Mutating a minibinder against a phage gp6-like head-tail connector protein

The target was the phage gp6-like head-tail connector protein from Eubacteriales.

Target sequence: MDKQKVKEYLRVDFDEDDGIIEQMMAAAENYIIAAVGKYDSSNEKANMLFMALVQDLYDNRTLMVTEQQKKRMSYTFGSIILQLQLQYEEVT

Starting binder sequence: SERLRRRIRELAERYAERIGPRAKSALGLLAELAEEDPEAGREHARELEESDNEIVREAGEALREIAQ

The two are predicted to dock like this:
């Protein structure tokens, strides 16, 4: 995911937060890898999870994904997470 | 909750070669959510039922039954 696209989504038009935004982006990617098995940046559902989590991190100024944020992701996006898990865990 | 566990187990057994531990955990969490918050459960069920994947659609049907 491109940092400029993330900043556009967050409605951030200044550079002072670039360092923490990059940390939040890395934290979101690591969450998705742990939750789903991989992060495919071409997958629309995966990108929905990524952006939502980065927004949550930015709104709360957290640099690491908290247990409360994980619960919110499961609550809001549980069906999307399940779909991605089955997509990647399916063996043909 | 016992009905919930039976539905999840039936899904896992039917697709045992196609469903991993992450998906099994996720199904359990969604089932608990649907029991405690039926409206949220129904929203997730609707999304799952629209999938092209038969396992996903069947999970949605099970979740909708729980959320009623």
């Amino acid at each position: 995911m491109d940092k400029q696209k993330v900043k556009e989504y967050l409605r951030v038009d200044f550079d002072e937060d670039d360092g923490i935004i990059e940390q939040m982006m890395a934290a979101a990617e690591n969450y998705i890898i742990a939750a789903v098995g991989k992060y495919d940046s071409s997958n629309e559902k995966a990108n929905m999870l990524f952006m939502a989590l980065v927004q949550d991190l930015y709104d709360n100024r957290t640099l690491m994904v908290t247990e409360q944020q994980k619960k919110r992701m499961s609550y809001t996006f549980g069906s999307i997470i399940l779909q991605l898990q089955l997509q990647y865990e399916e063996v043909t | 909750s016992e009905r919930l566990r039976r539905r999840i187990r039936e899904l896992a057994e039917r697709y045992a070669e196609r469903i991993g531990p992450r998906a099994k955990s996720a199904l359990g969490l969604l089932a608990e959510l649907a029991e405690e918050d039926p409206e949220a459960g129904r929203e997730h069920a609707r999304e799952l039922e629209e999938s092209d994947n038969e396992i996903v659609r069947e999970a949605g049907e099970a979740l909708r039954e729980i959320a009623q």

None of these binders was made or tested; all structures and binding effects were predicted.

The first step, R22Y, replaced an arginine in the binder's second helix that hydrogen-bonded to the backbone of target Ala34 and lay against Val36, Gln85 and Glu89. Under R22Y, predicted affinity moved downward. The variant could not be placed reliably on the target, but tyrosine plausibly lacked the flexible reach and positive charge that suit this site. The starting design remained the current lead.

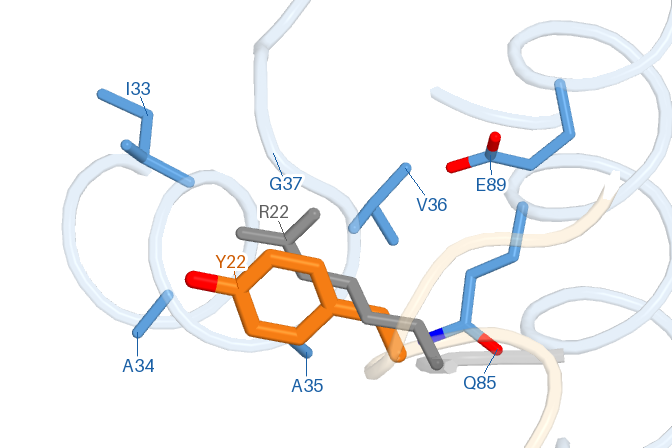
R22Y near target Ala34, Val36, Gln85 and Glu89, with the old side chain gray, the new one orange and target residues blue. Each close-up shows one of several predicted models, with close polar atoms joined by dashes; the text goes by what most predictions agree on, which may be fewer bonds.

The next step, L30V, shortened a leucine on the same helix that rested on target Gly78 and Leu82. The binder bearing L30V was predicted to stick less well than the current lead and was dropped. Its binding geometry was uncertain. Since glycine has no side chain, the binder may have needed leucine's length to reach the target helix there.

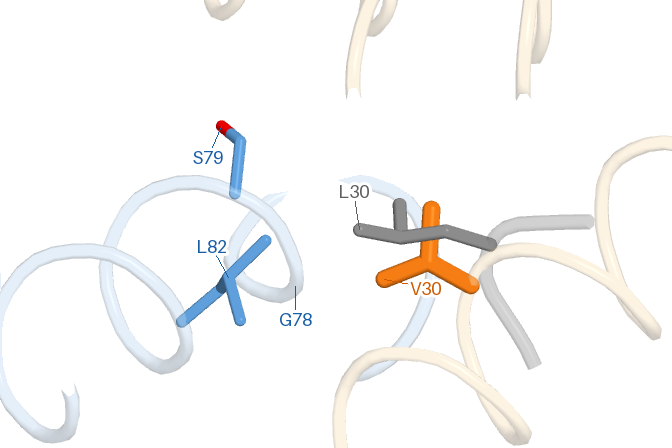
L30V beside target Gly78, Ser79 and Leu82.

Farther along the binder helix, L33F put an aromatic ring in place of a leucine touching target Tyr75. With this variant, binding was expected to decrease relative to the current lead, so leucine stayed. No dependable complex emerged, though the rigid ring may have been too bulky beside the tyrosine.

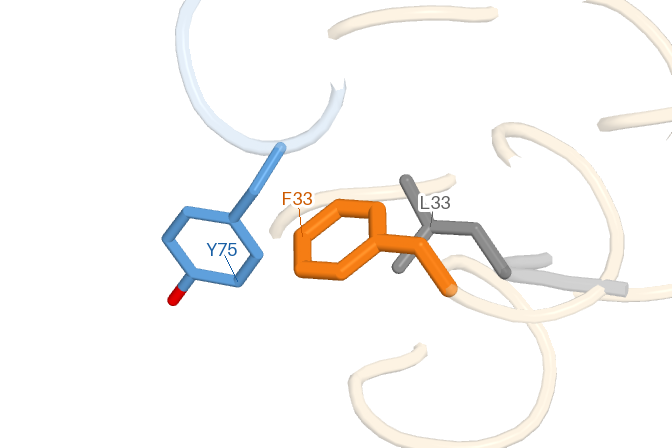
L33F beside target Tyr75.

L30F returned to the binder leucine over target Gly78 and Leu82, this time enlarging it. With L30F, the binder was expected to bind less tightly, and the mutation was set aside. The new contacts were unresolved, but losses with both valine and phenylalanine suggested a space suited to leucine's size and shape.

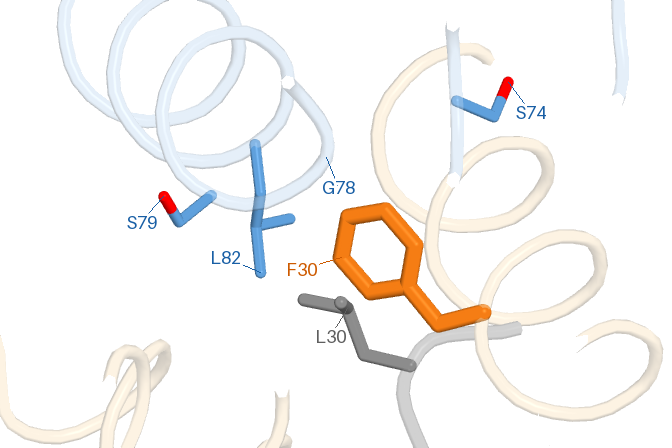
L30F with target Ser74, Gly78, Ser79 and Leu82.

The following step combined R22Y with H44M. Binder Arg22 had contacted target Ala34, Val36, Gln85 and Glu89. His44, in the binder's third helix, covered target Phe77, Gly78 and Ser79, hydrogen-bonding to the backbone of Tyr75 and to both backbone and side chain of Ser79. Recognition of the target was predicted to deteriorate, and the pair was discarded. No trustworthy arrangement was found. Methionine could not reproduce histidine's hydrogen bonds, but R22Y had already been unfavorable alone, leaving the share of H44M unclear.

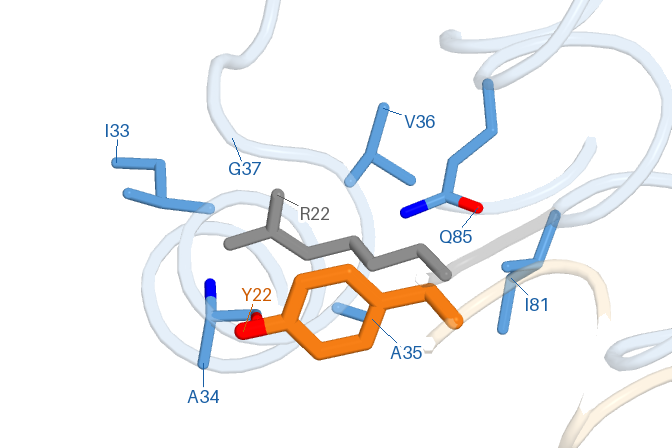
R22Y near target Ala34, Val36, Ile81 and Gln85.

I19R and V56M came together, changing a binder loop isoleucine that touched target Leu86 and a fourth-helix valine that touched Gln83 and Leu86. The predicted effect was weaker binding, and neither was kept. The complex was too uncertain to interpret; either a charge beside the hydrophobic Leu86 or methionine's extra length could have been responsible.

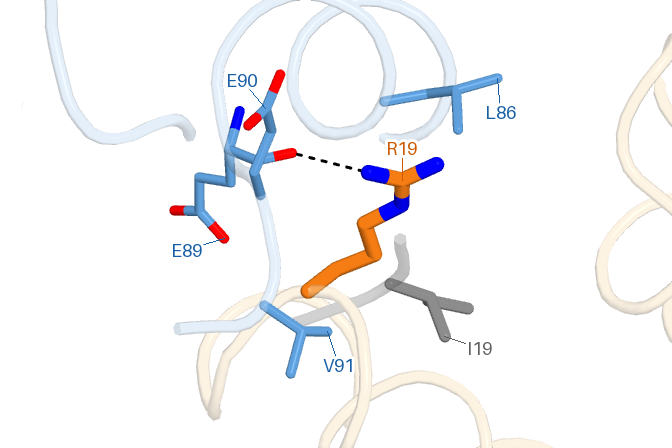
I19R near target Leu86, Glu89, Glu90 and Val91.

A40F enlarged an alanine in the binder's third helix that only grazed target Tyr75. Under A40F, computed affinity fell, leaving the current lead unchanged. The ring's position could not be established, but a light contact need not mean spare room, and crowding was one possible cause.

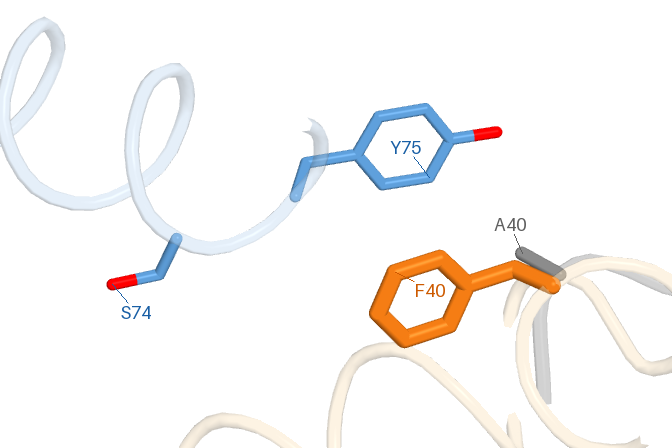
A40F beside target Ser74 and Tyr75.

L33I exchanged the binder leucine against target Tyr75 for its isomer. The binder bearing L33I was predicted to stick better than the current lead and took its place. Ile33 still touched Tyr75, while binder Glu47 switched its hydrogen bond from target Ser79 to Gln83. Isoleucine branches closer to the backbone and may have fitted the tyrosine better at the same volume, although the local contacts did not explain the gain.

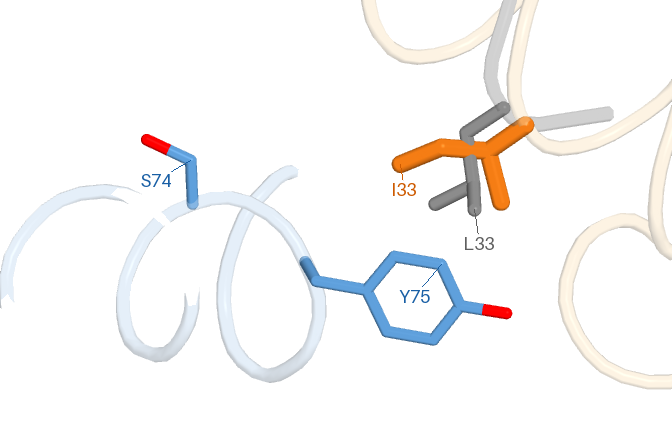
L33I beside target Ser74 and Tyr75.

On that background, L29E was paired with H44I. Binder Leu29, in the second helix, only brushed target Ser74, whereas His44 hydrogen-bonded to the Tyr75 backbone and to Ser79, against which it also rested. For this variant, binding was expected to decrease sharply, and both mutations were dropped. No reliable placement was obtained. Losing histidine's polar ring was a plausible cause, though the new negative charge could also have contributed.

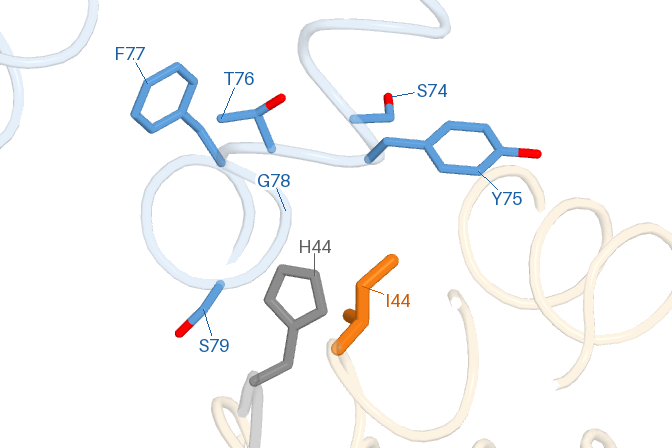
H44I with target residues Ser74 through Ser79.

Another step paired L29F with S51D. Binder Leu29 and the loop residue Ser51 had only marginal contact with target Ser74 and Gln83, respectively. With both mutations, the binder was expected to bind more tightly, and it became the current lead. Phe29 settled against Ser74, and Asp51 hydrogen-bonded to Gln83. Binder Asp37 and Glu47 gained packing against target Tyr75 and Gln83, while binder Ala26, Ile55 and Val56 lost it against Leu82, Leu86 and Gln83, respectively. The broader ring, the new hydrogen bond or both may have helped.

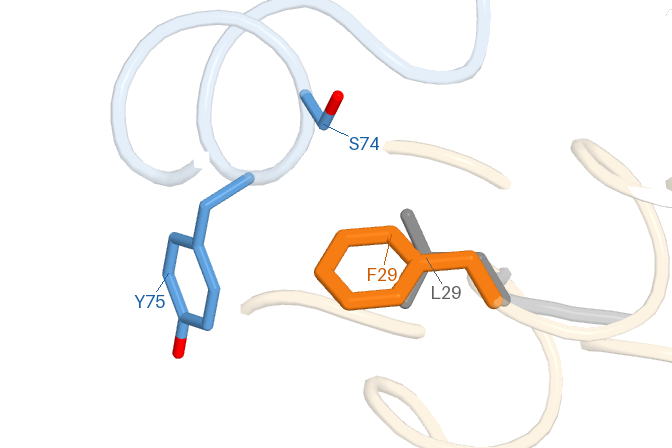
L29F beside target Ser74 and Tyr75.

H44L then changed only the binder histidine, which lay across target Phe77, Gly78 and Ser79 and hydrogen-bonded to Tyr75 and Ser79. The predicted effect was much weaker binding, so histidine stayed. Leucine's contacts could not be assigned with confidence. Every replacement tried here had been nonpolar, and this isolated mutation supported the inference that hydrophobic bulk could not substitute for histidine's hydrogen bonds.

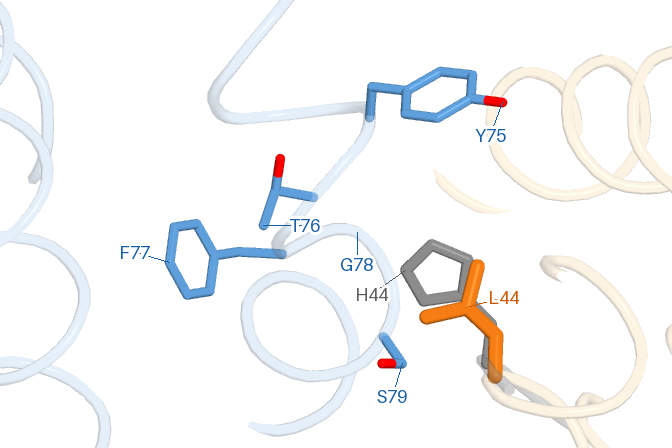
H44L, overlaid on the earlier design's pose, with target Tyr75, Phe77, Gly78 and Ser79.

V56P introduced proline into the binder's fourth helix, where valine touched target Leu86. Under V56P, modelled affinity moved upward, and the mutation was carried forward. Pro56 kept the Leu86 contact. Elsewhere, binder Arg22 gained packing and a salt bridge with target Glu89, and binder Ala26 again met Leu82. Proline is often tolerated near the start of a helix, and here it may have adjusted how the binder sat.

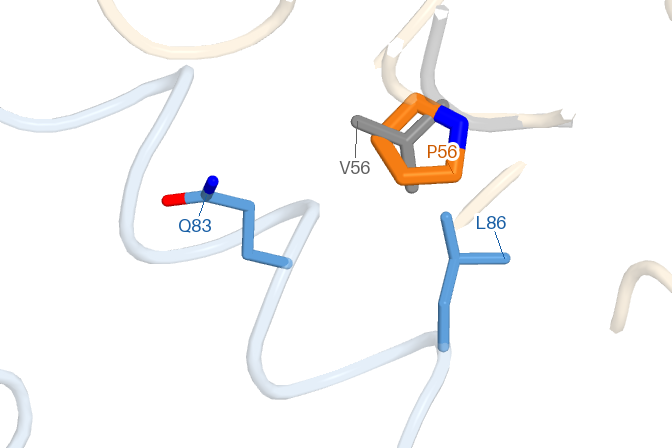
V56P beside target Gln83 and Leu86.

A26S added a hydroxyl to the binder's second-helix alanine resting on target Leu82. The binder bearing A26S was predicted to hold the target better than the current lead and replaced it. Ser26 preserved that contact and hydrogen-bonded to target Gln85, while binder Ile19 regained contact with Leu86. Serine was probably small enough to fit while reaching a polar partner.

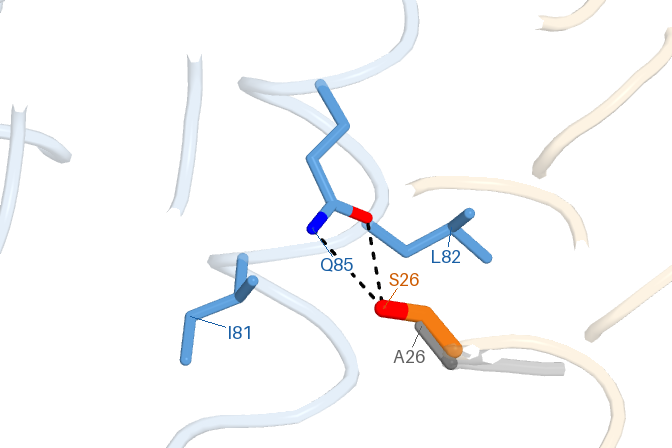
A26S with target Ile81, Leu82 and Gln85.

E17D shortened a binder loop glutamate that scarcely reached target Val91. Binding was expected to stay about level with the current lead, which was retained. Asp17 was equally peripheral, so this conservative swap probably mattered little. Binder Ile19 lost its Leu86 contact without evident cost.

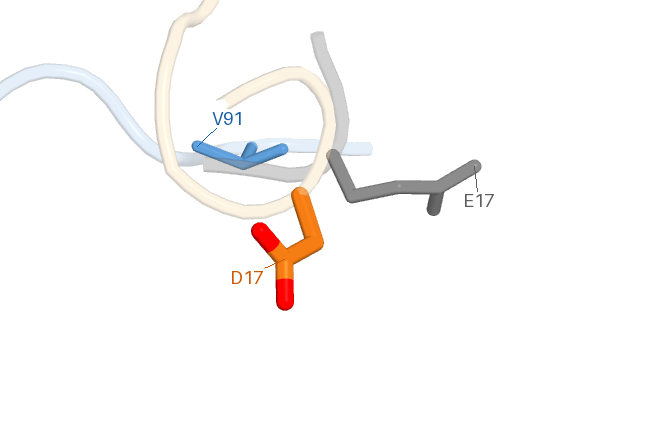
E17D near target Val91.

D51I replaced the binder loop aspartate that hydrogen-bonded to target Gln83. With D51I, the binder was expected to bind less tightly, and aspartate stayed. Ile51 touched Gln83 but could not form that bond. Binder Glu47 gained a hydrogen bond to Ser79, while binder Ile19, Phe29 and His44 lost packing against target Leu86, Tyr75 and Phe77, respectively. The glutamine seemed to prefer a polar partner, though the distant losses may also have counted.

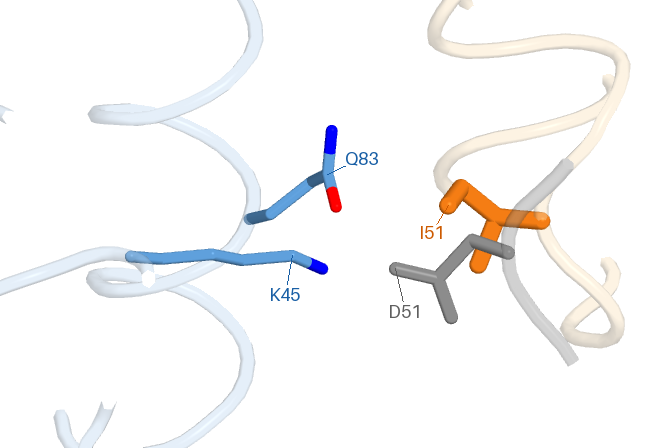
D51I near target Lys45 and Gln83.

I33F placed a ring where the binder's isoleucine met target Tyr75. The predicted effect was far weaker binding, and the mutation was rejected. Phe33 still touched Tyr75, but binder Ala40 no longer did. That hardly explained so large a drop, although crowding would also fit the earlier L33F result.

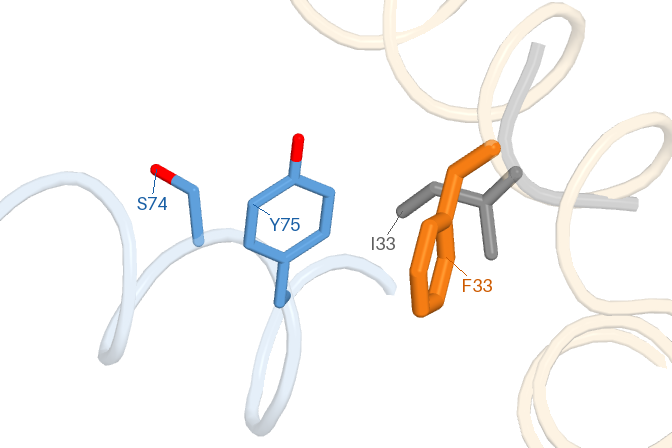
I33F beside target Ser74 and Tyr75.

The best design overall carried A26S, L29F, L33I, S51D and V56P. It was predicted to bind far better than the starting design, with a confidently modelled interface.

Final binder sequence: SERLRRRIRELAERYAERIGPRAKSSLGFLAEIAEEDPEAGREHARELEEDDNEIPREAGEALREIAQ

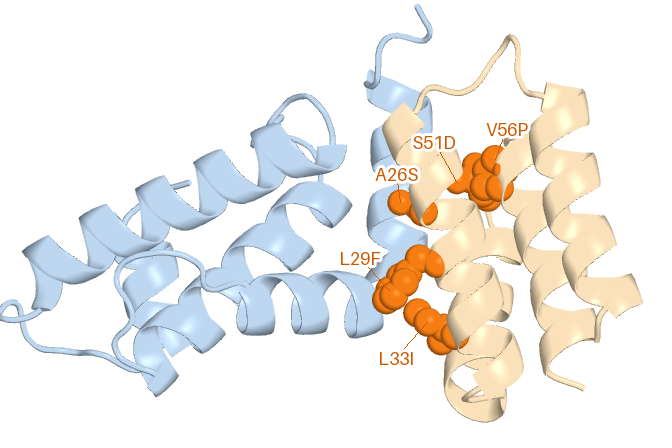
The final complex, with the target pale blue, the binder pale orange and side chains that differ from the start as orange spheres.

The predictions favored a binder that covered the target's helical surface from Ser74 to Leu86 with closely sized hydrophobic side chains. Binder Ile33 met Tyr75, Leu30 lay over Gly78 and Leu82, and Pro56 met Leu86, supported by the unvaried Leu27, Leu48 and Ile55. Binder Phe29 covered Ser74 and Tyr75, although its benefit was never isolated.

They also favored specific polar partners on the binder: His44 for target Ser79 and the Tyr75 backbone, Arg22 for the Ala34 backbone and Glu89, Ser26 for Gln85, and Asp51 for Gln83. They argued against phenylalanine at binder positions 30, 33 and 40, valine at 30, tyrosine at 22 and isoleucine at 51, and strongly against trading the hydrogen bonds of His44 for a nonpolar side chain.